# Editing a minibinder against the helical face of a Ferrimonas phasin

Two helices and a connecting loop present a surface on which leucines and alanines lie among serines, a glutamine and a few charged side chains. A binder must cover the nonpolar patches while accommodating the polar groups between them. The target is a phasin protein from Ferrimonas, possibly a single domain of it, and the binder is a three-helix minibinder of 66 residues. All structures and outcomes here are computed, and none comes from an experiment.

Target sequence: MLNDMKQQFEDGLQRTIDNQVKLSEMNIKFATEAASRNSDYLTDIVKSSTEASKSLAECKTPMQLLDKQTELATELRTKAEAYVKANVDALTSFTQSLSDLSTAAWQVPAAPAAPRRKTKGAE

Starting binder: SKAADAAFVLRLRVGIMLAQGKRDEAERLLEHQQRINRDYLREHPDDEEVRAYLATIEELLRIVRS

Folding the sequences together gives this model.
Amino acid sequence: MLNDMKQQFEDGLQRTIDNQVKLSEMNIKFATEAASRNSDYLTDIVKSSTEASKSLAECKTPMQLLDKQTELATELRTKAEAYVKANVDALTSFTQSLSDLSTAAWQVPAAPAAPRRKTKGAE
Amino acid sequence: SKAADAAFVLRLRVGIMLAQGKRDEAERLLEHQQRINRDYLREHPDDEEVRAYLATIEELLRIVRS
Repeated sequence: MLNDMKQQFEDGLQRTIDNQVKLSEMNIKFATEAASRNSDYLTDIVKSSTEASKSLAECKTPMQLLDKQTELATELRTKAEAYVKANVDALTSFTQSLSDLSTAAWQVPAAPAAPRRKTKGAE
Repeated sequence: SKAADAAFVLRLRVGIMLAQGKRDEAERLLEHQQRINRDYLREHPDDEEVRAYLATIEELLRIVRS
């Protein structure tokens, strides 16, 4: 009886710790990958803008300037759409992982309903 | 529109240059585009698209020079 209750408490405590570690790992992974996507996106934006500078320096009319900058705007819009999609996909995956962790936590074994000579009420 | 797209890109390019500490380069870019658009508008005063773009150039020049 007393040993059964102690074991159930220790199992519950360990499961709680394991869930907190898993949650922390998921948060760190999500944040790290988000920071990497942001850095890559900003670097790509700067690279595209810098590469356009040579083409713009050759322009002699406002129409050439508008055309070239419109082309860059289209390229940047495509990159922004891809970045937004990547962020949405990552958030969807993170939300799914949270849901999976929550579902697993709800399935934690309950304590025994009545005293028995058996010593297990969890697991 | 082309003018709205070009204005967005110009603001972005100037913003990047300012963040990199390239204020003089940003000013030279804006002065180059200002000259081209002003010269064109002398011969085409009714071109509203170019006039709107020039207004953006001049707004950004005020920011860069402040």

Binder helix 1 initially spans the site from target Val46 to Arg77, while helices 2 and 3 meet the region around target Pro62, Leu65 and Leu66. Residues belong to the binder unless identified as the target's. Each mutant is built on and compared with the working design, the best sequence up to that point.

## Helix 1 across the target helices

Lys2Arg scores above the starting design. Arginine keeps the salt bridge to target Asp67 and adds packing against target Leu66 and a backbone hydrogen bond with target Thr70. Since the charge is unchanged, the benefit may come from broader contact. The edit is carried forward.

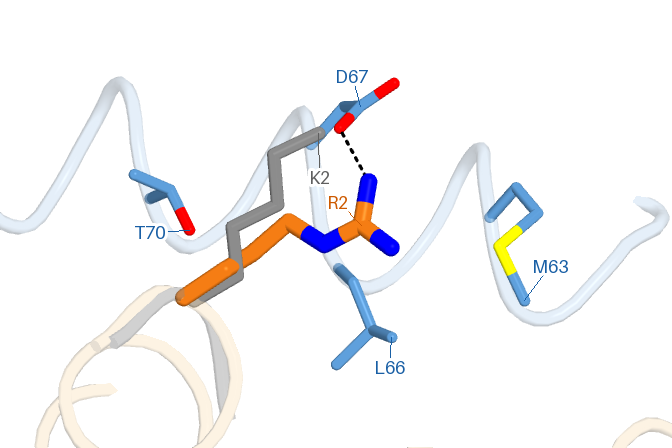
Lys2Arg is shown near target Leu66, Asp67 and Thr70, with the old side chain gray, the new one orange and target residues blue. In every panel, a dashed line is a polar contact in that particular model; the text follows the consensus of the predictions, so the two can differ.

Val9Ala is predicted to improve binding and is also kept. Alanine touches the same target residues as valine (Gln69, Leu72 and Ala73), while Leu12 now reaches target Leu76 and Tyr53 reaches target Leu65. The smaller side chain probably lets the helices settle closer together.

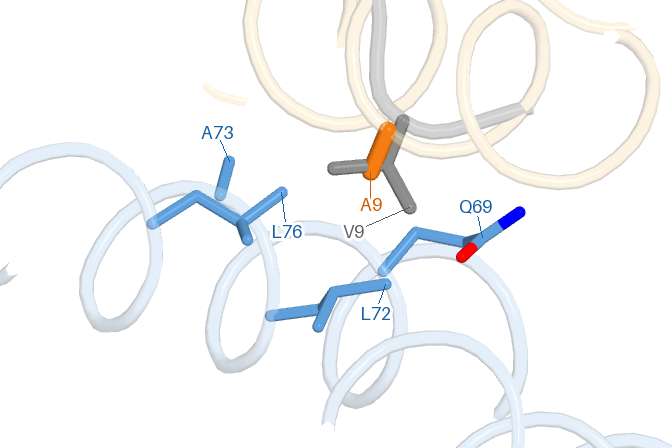
Val9Ala faces target Gln69, Leu72, Ala73 and Leu76.

Asp5Leu + Ile16Thr + Tyr40Leu gives a large predicted loss and is discarded. In the working design, Asp5 pairs with target Arg77, Ile16 rests on target Val46, and Tyr40 of helix 2 covers target Pro62 and Met63. The mutant cannot be placed reliably on the target, so its contacts are unknown. It gives up a charge, nonpolar bulk and an aromatic ring at once, and their effects cannot be separated here.

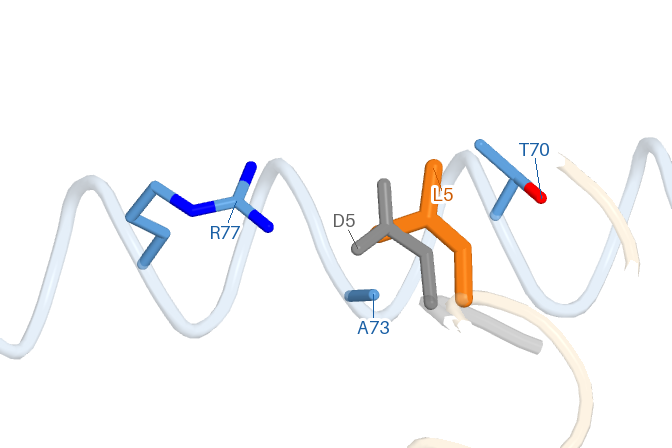
Asp5Leu appears near target Thr70, Ala73 and Arg77, with the mutant overlaid on the earlier design's pose.

Arg13His scores level with the working design. Arginine touches target Ser49 and hydrogen-bonds to target Ser53, whereas histidine bonds to both serines and also meets target Ala52 and Leu72. Arg2 and Asp5 lose contacts farther along the helix, which may offset these additions. Arg13 stays.

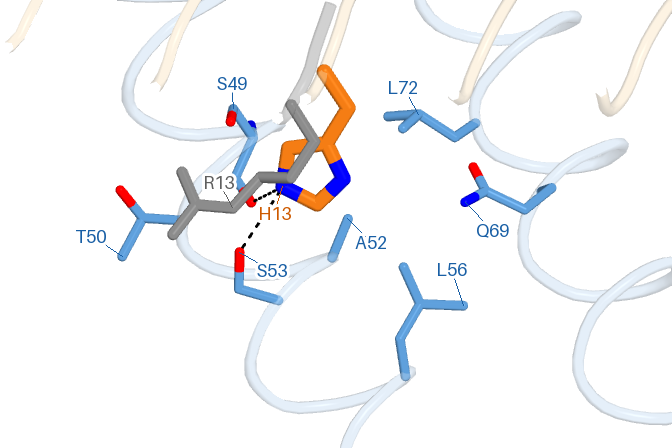
Arg13His lies among target Ser49, Ala52, Ser53 and Leu72.

## Around target Leu65, Leu66 and Gln69

Ile16Asn + Tyr53Arg scores far below the working design and is dropped. Asn16 gives up target Val46 and only grazes target Ile45 and Ser49. On helix 3, Arg53 retains target Leu66 but loses tyrosine's contact with target Leu65 and its hydrogen bond to target Gln69. Both edits bring strongly polar groups to nonpolar patches, a plausible cost in either case.

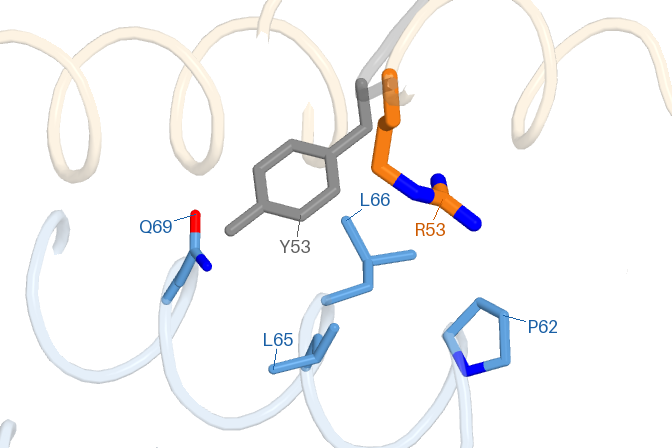
Tyr53Arg is drawn with target Pro62, Leu65, Leu66 and Gln69.

Gln33Met + Tyr53Asn outperforms the working design in silico and replaces it. Met33 on helix 2 lies against target Leu65 as glutamine does, and Asn53 keeps target Leu66 and the bond to target Gln69 while releasing Leu65. Leu29 and His32 now engage target Leu56, and Ala6 gains a backbone hydrogen bond with target Gln69, although other contacts near the start of helix 1 disappear. Methionine may suit the neighboring leucine better than an amide does, but neither edit is tested alone.

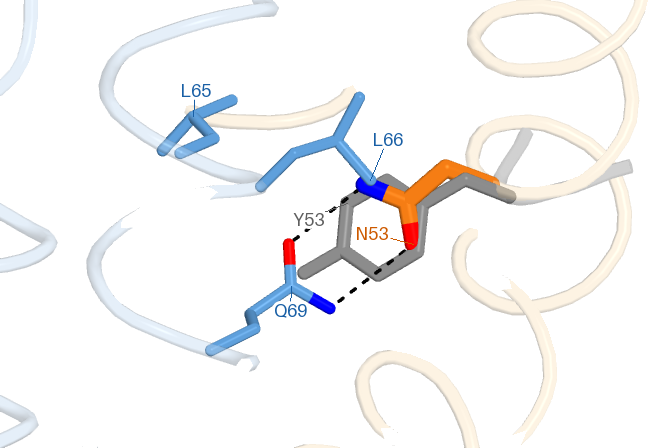
Tyr53Asn sits beside target Leu65, Leu66 and Gln69.

Glu49Asp + Val50Phe is predicted to impair binding and is not kept. The shorter Asp49 no longer reaches target Leu66, while Phe50 extends beyond valine's contact with target Pro62 to target Met63 and Leu66. Tyr40 and Asn53 lose their respective contacts with those two residues, suggesting that the ring displaces its neighbors.

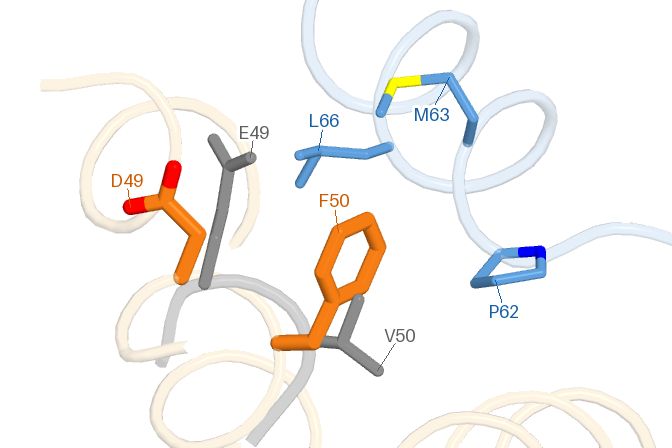
Val50Phe and Glu49Asp are shown with target Pro62, Met63 and Leu66.

Arg2His + Phe8Leu + Asn37Gln underperforms in silico. His2 lacks the salt bridge to target Asp67, and Leu8 loses the hold that phenylalanine has on target Leu76. Gln37 makes fuller contact with target Pro62 and Leu65 than asparagine does, apparently without compensating. The loss cannot be assigned to one edit, and all three are set aside.

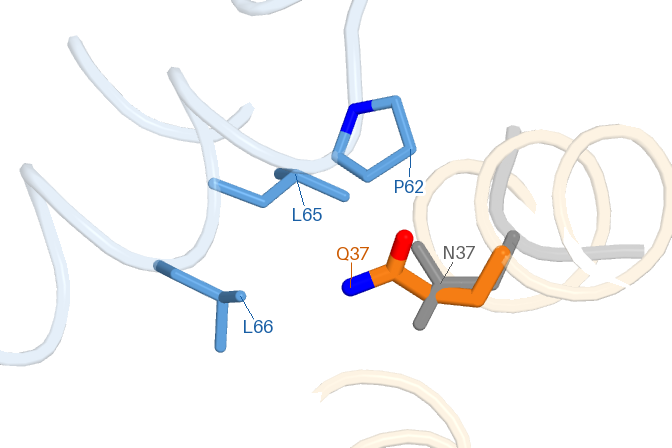
Asn37Gln lies near target Pro62, Leu65 and Leu66.

## The helix 1 face and the target loop

Leu12Val leaves predicted binding essentially unchanged and is not adopted on its own. Either side chain meets target Leu76, so the shorter one seems sufficient. New contacts from Phe8 to target Ala73 and from Met33 to target Gln69 bring no evident advantage.

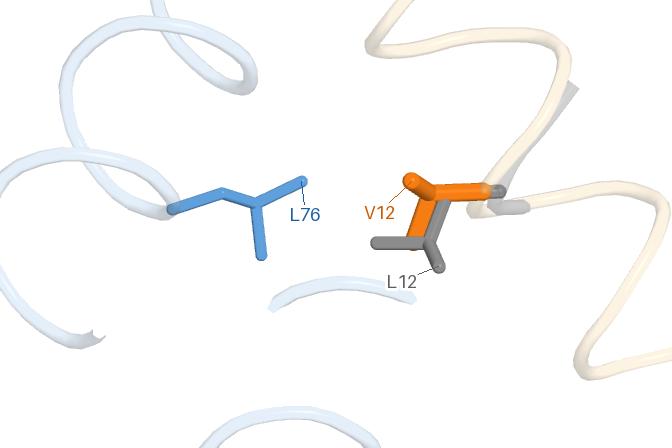
Leu12Val is drawn opposite target Leu76.

Leu12Val + Arg13Ile + Asp46Gly yields a predicted gain and becomes the working design. Val12 keeps target Leu76. Ile13 forgoes arginine's hydrogen bonds to target Ser49 and Ser53 but still lies against both and reaches target Leu72. Nearby, Ile16 picks up target Ile45 and Leu29 picks up target Ser53. Loop position 46 makes no persistent contact before or after. Since Leu12Val alone is neutral, the gain may reflect nonpolar packing at 13, glycine's freedom in the loop, or the combination.

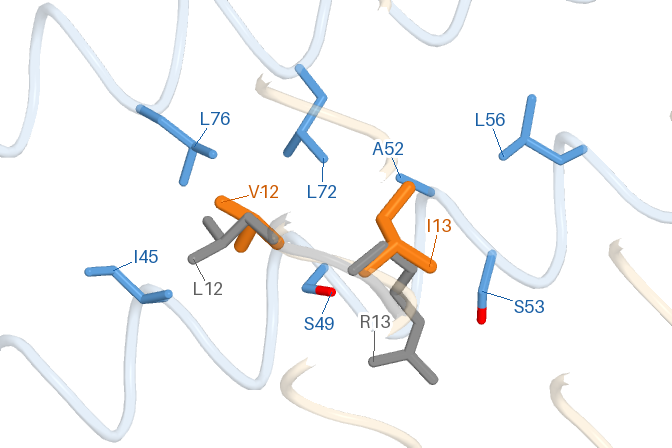
Arg13Ile and Leu12Val appear with target Ser49, Ser53, Leu72 and Leu76.

With Ile36Leu, the prediction hardly moves. Isoleucine on helix 2 spans target Lys60, Thr61, Pro62 and Leu65, of which leucine retains Lys60 and Leu65. Asn37 takes up contact with target Pro62, perhaps making up the difference. Ile36 remains.

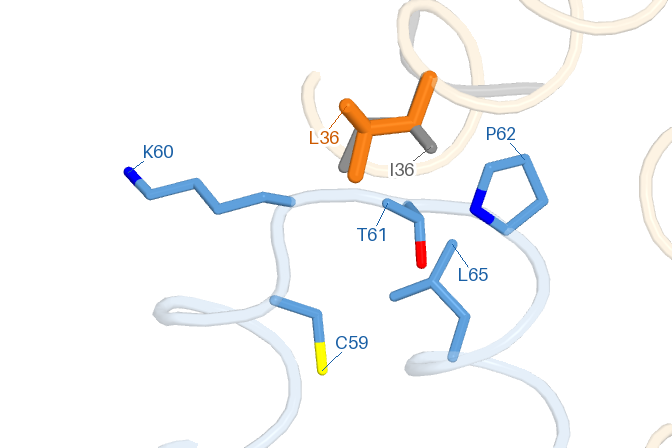
Ile36Leu sits by target Lys60, Thr61, Pro62 and Leu65.

Asp5Asn scores on a par with the working design and is not carried forward. Aspartate touches target Ala73 and forms a salt bridge with target Arg77, while asparagine only brushes them. The ion pair therefore seems to contribute little, as is common where water competes for the charges.

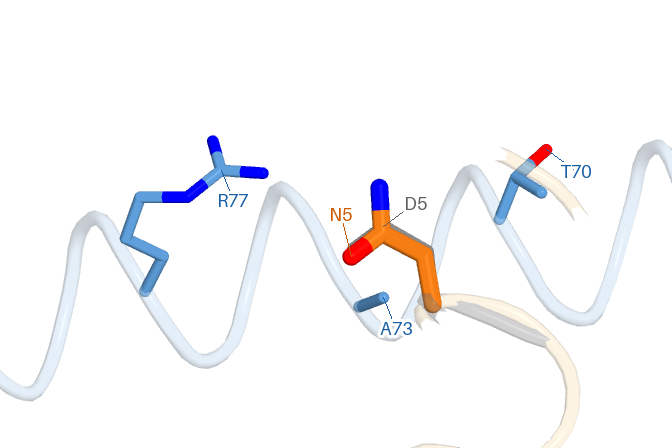
Asp5Asn is shown beside target Thr70, Ala73 and Arg77.

Ala9Val + Val12Ala + Met33Phe is predicted to diminish binding and is rejected. Val9 and Phe33 retain their predecessors' partners, but Ala12 falls short of target Leu76. Ile13 also loses target Leu72, and Ile16 loses target Ile45. The result fits the earlier preference for alanine at 9, though the other edits may contribute.

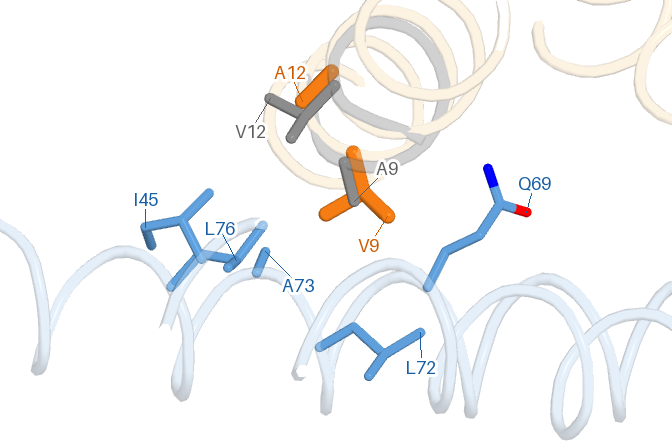
Ala9Val and Val12Ala are drawn with target Gln69, Leu72, Ala73 and Leu76.

Phe8Tyr is neutral in silico, and Phe8 stays. Both rings cover target Ala73 and Leu76, and the added hydroxyl finds no new partner on the target.

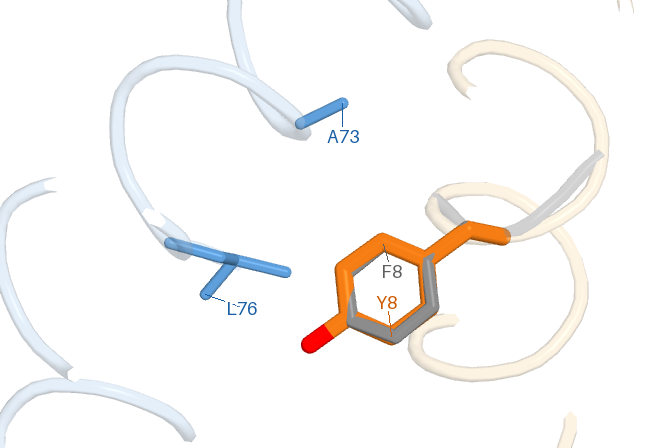
Phe8Tyr faces target Ala73 and Leu76.

## The target serines, Pro62 and the interface edges

Ile13Val + Gln20His + Asn53Ser produces no clear predicted change and is not retained. Val13 loses target Leu72, and Ser53 only skims target Leu66 and Gln69, without asparagine's hydrogen bond. His20 rests more fully on target Val46 than glutamine does. Either these changes balance or each matters little.

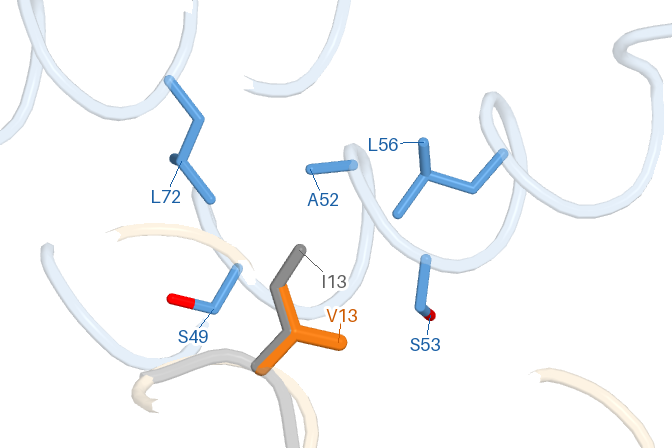
Ile13Val, from the combined mutant, is shown with target Ser49, Ser53 and Leu72.

Ile13Val alone also scores about the same as the working design. Valine keeps target Ser53 while losing target Ser49 and Leu72, so isoleucine's extra reach appears dispensable. Ile13 is left in place.

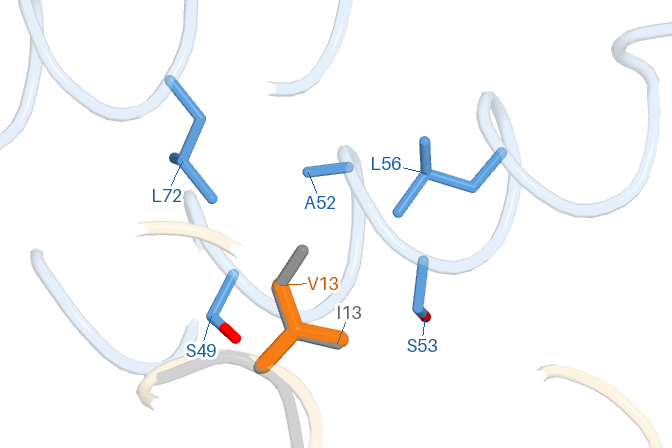
Ile13Val alone is drawn near target Ser49, Ser53 and Leu72.

Tyr40Val is predicted to impair binding severely and is discarded. Valine still meets target Pro62 and even adds target Leu65, so the contacts do not explain the loss. Aromatic rings often pack favorably against proline, and this one may also support the binder's own fold, but both explanations are conjecture.

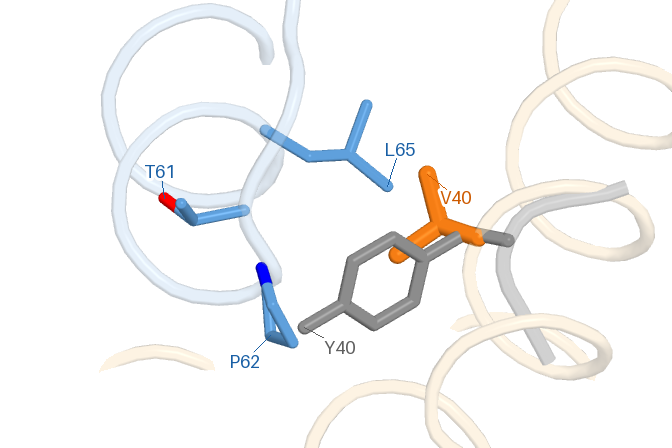
Tyr40Val appears near target Thr61, Pro62 and Leu65, with the old binder overlaid on the new pose.

Arg2Leu matches the working design in silico. Leucine keeps the contact with target Thr70 but cannot pair with target Asp67, and Glu49 slips off target Leu66. As with Lys2Arg, packing at this position may count for more than charge. Arg2 is retained.

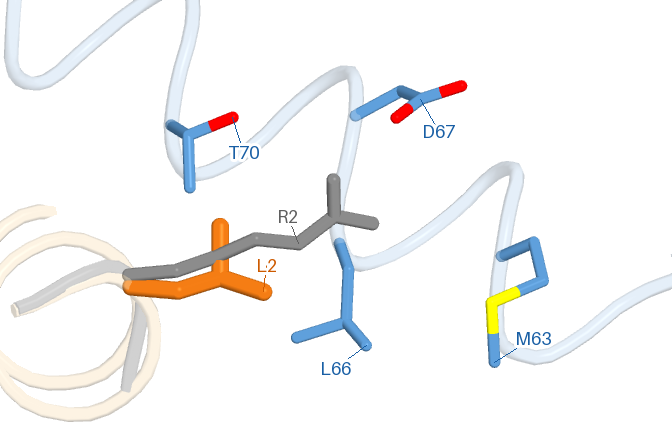
Arg2Leu is shown with target Leu66, Asp67 and Thr70.

Ile16Leu brings neither a predicted gain nor a loss and is not adopted. Leucine lets go of target Ile45 but still covers target Val46, which may be all the nonpolar contact needed here.

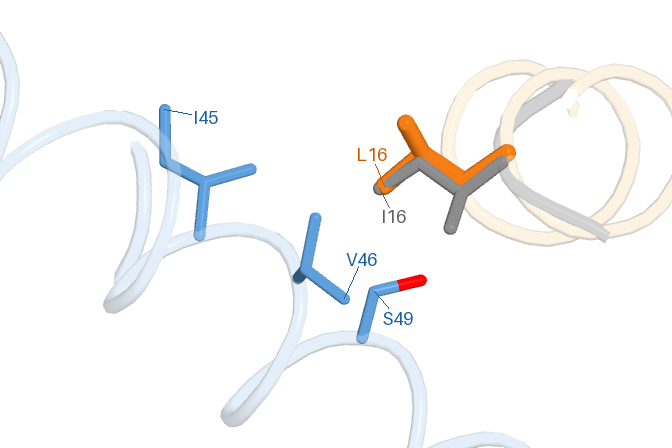
Ile16Leu lies near target Ile45, Val46 and Ser49.

## The whole interface

The best design overall carries Lys2Arg + Val9Ala + Leu12Val + Arg13Ile + Gln33Met + Asp46Gly + Tyr53Asn. It scores far above the starting binder, and its interface is predicted with confidence.

Final binder: SRAADAAFALRVIVGIMLAQGKRDEAERLLEHMQRINRDYLREHPGDEEVRANLATIEELLRIVRS

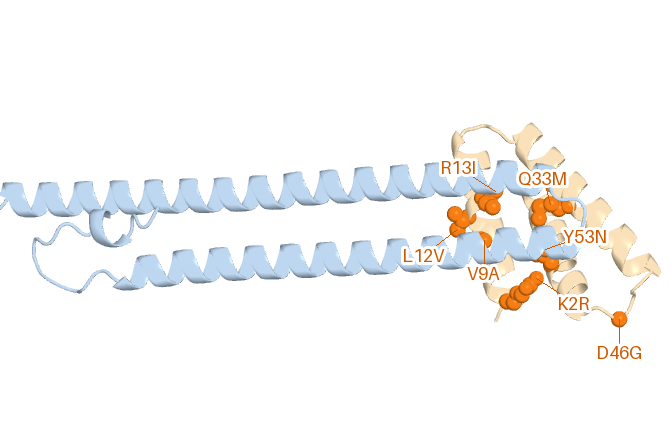
The final complex shows the target in pale blue and the binder in pale orange, with side chains that differ from the start as orange spheres.

The predictions favor a compact, largely nonpolar face on helix 1. Alanine is preferred to valine at position 9, against target Gln69, Leu72 and Ala73. Beside it, an aromatic ring at 8 and valine or leucine at 12 cover target Leu76. Isoleucine or valine serves at 13 despite the adjacent target serines, and isoleucine or leucine serves at 16, against target Val46.

On helix 2, the predictions most clearly favor keeping Tyr40 against target Pro62. Leu29, His32, Met33 and Ile36 cover the stretch from target Ser53 to Leu65, with leucine tolerated at 36. On helix 3, Glu49, Val50 and a small polar residue at 53 suit the region around target Pro62, Leu66 and Gln69, although that evidence comes from combined edits. The salt bridges at positions 2 and 5 each appear dispensable.

The clearest thing to avoid is an aliphatic replacement for Tyr40. Combined edits also argue, less directly, against polar residues at 16, arginine at 53, a bulky ring at 50, and shortening the side chains at 8, 12 or 49 until they no longer reach the target's leucines.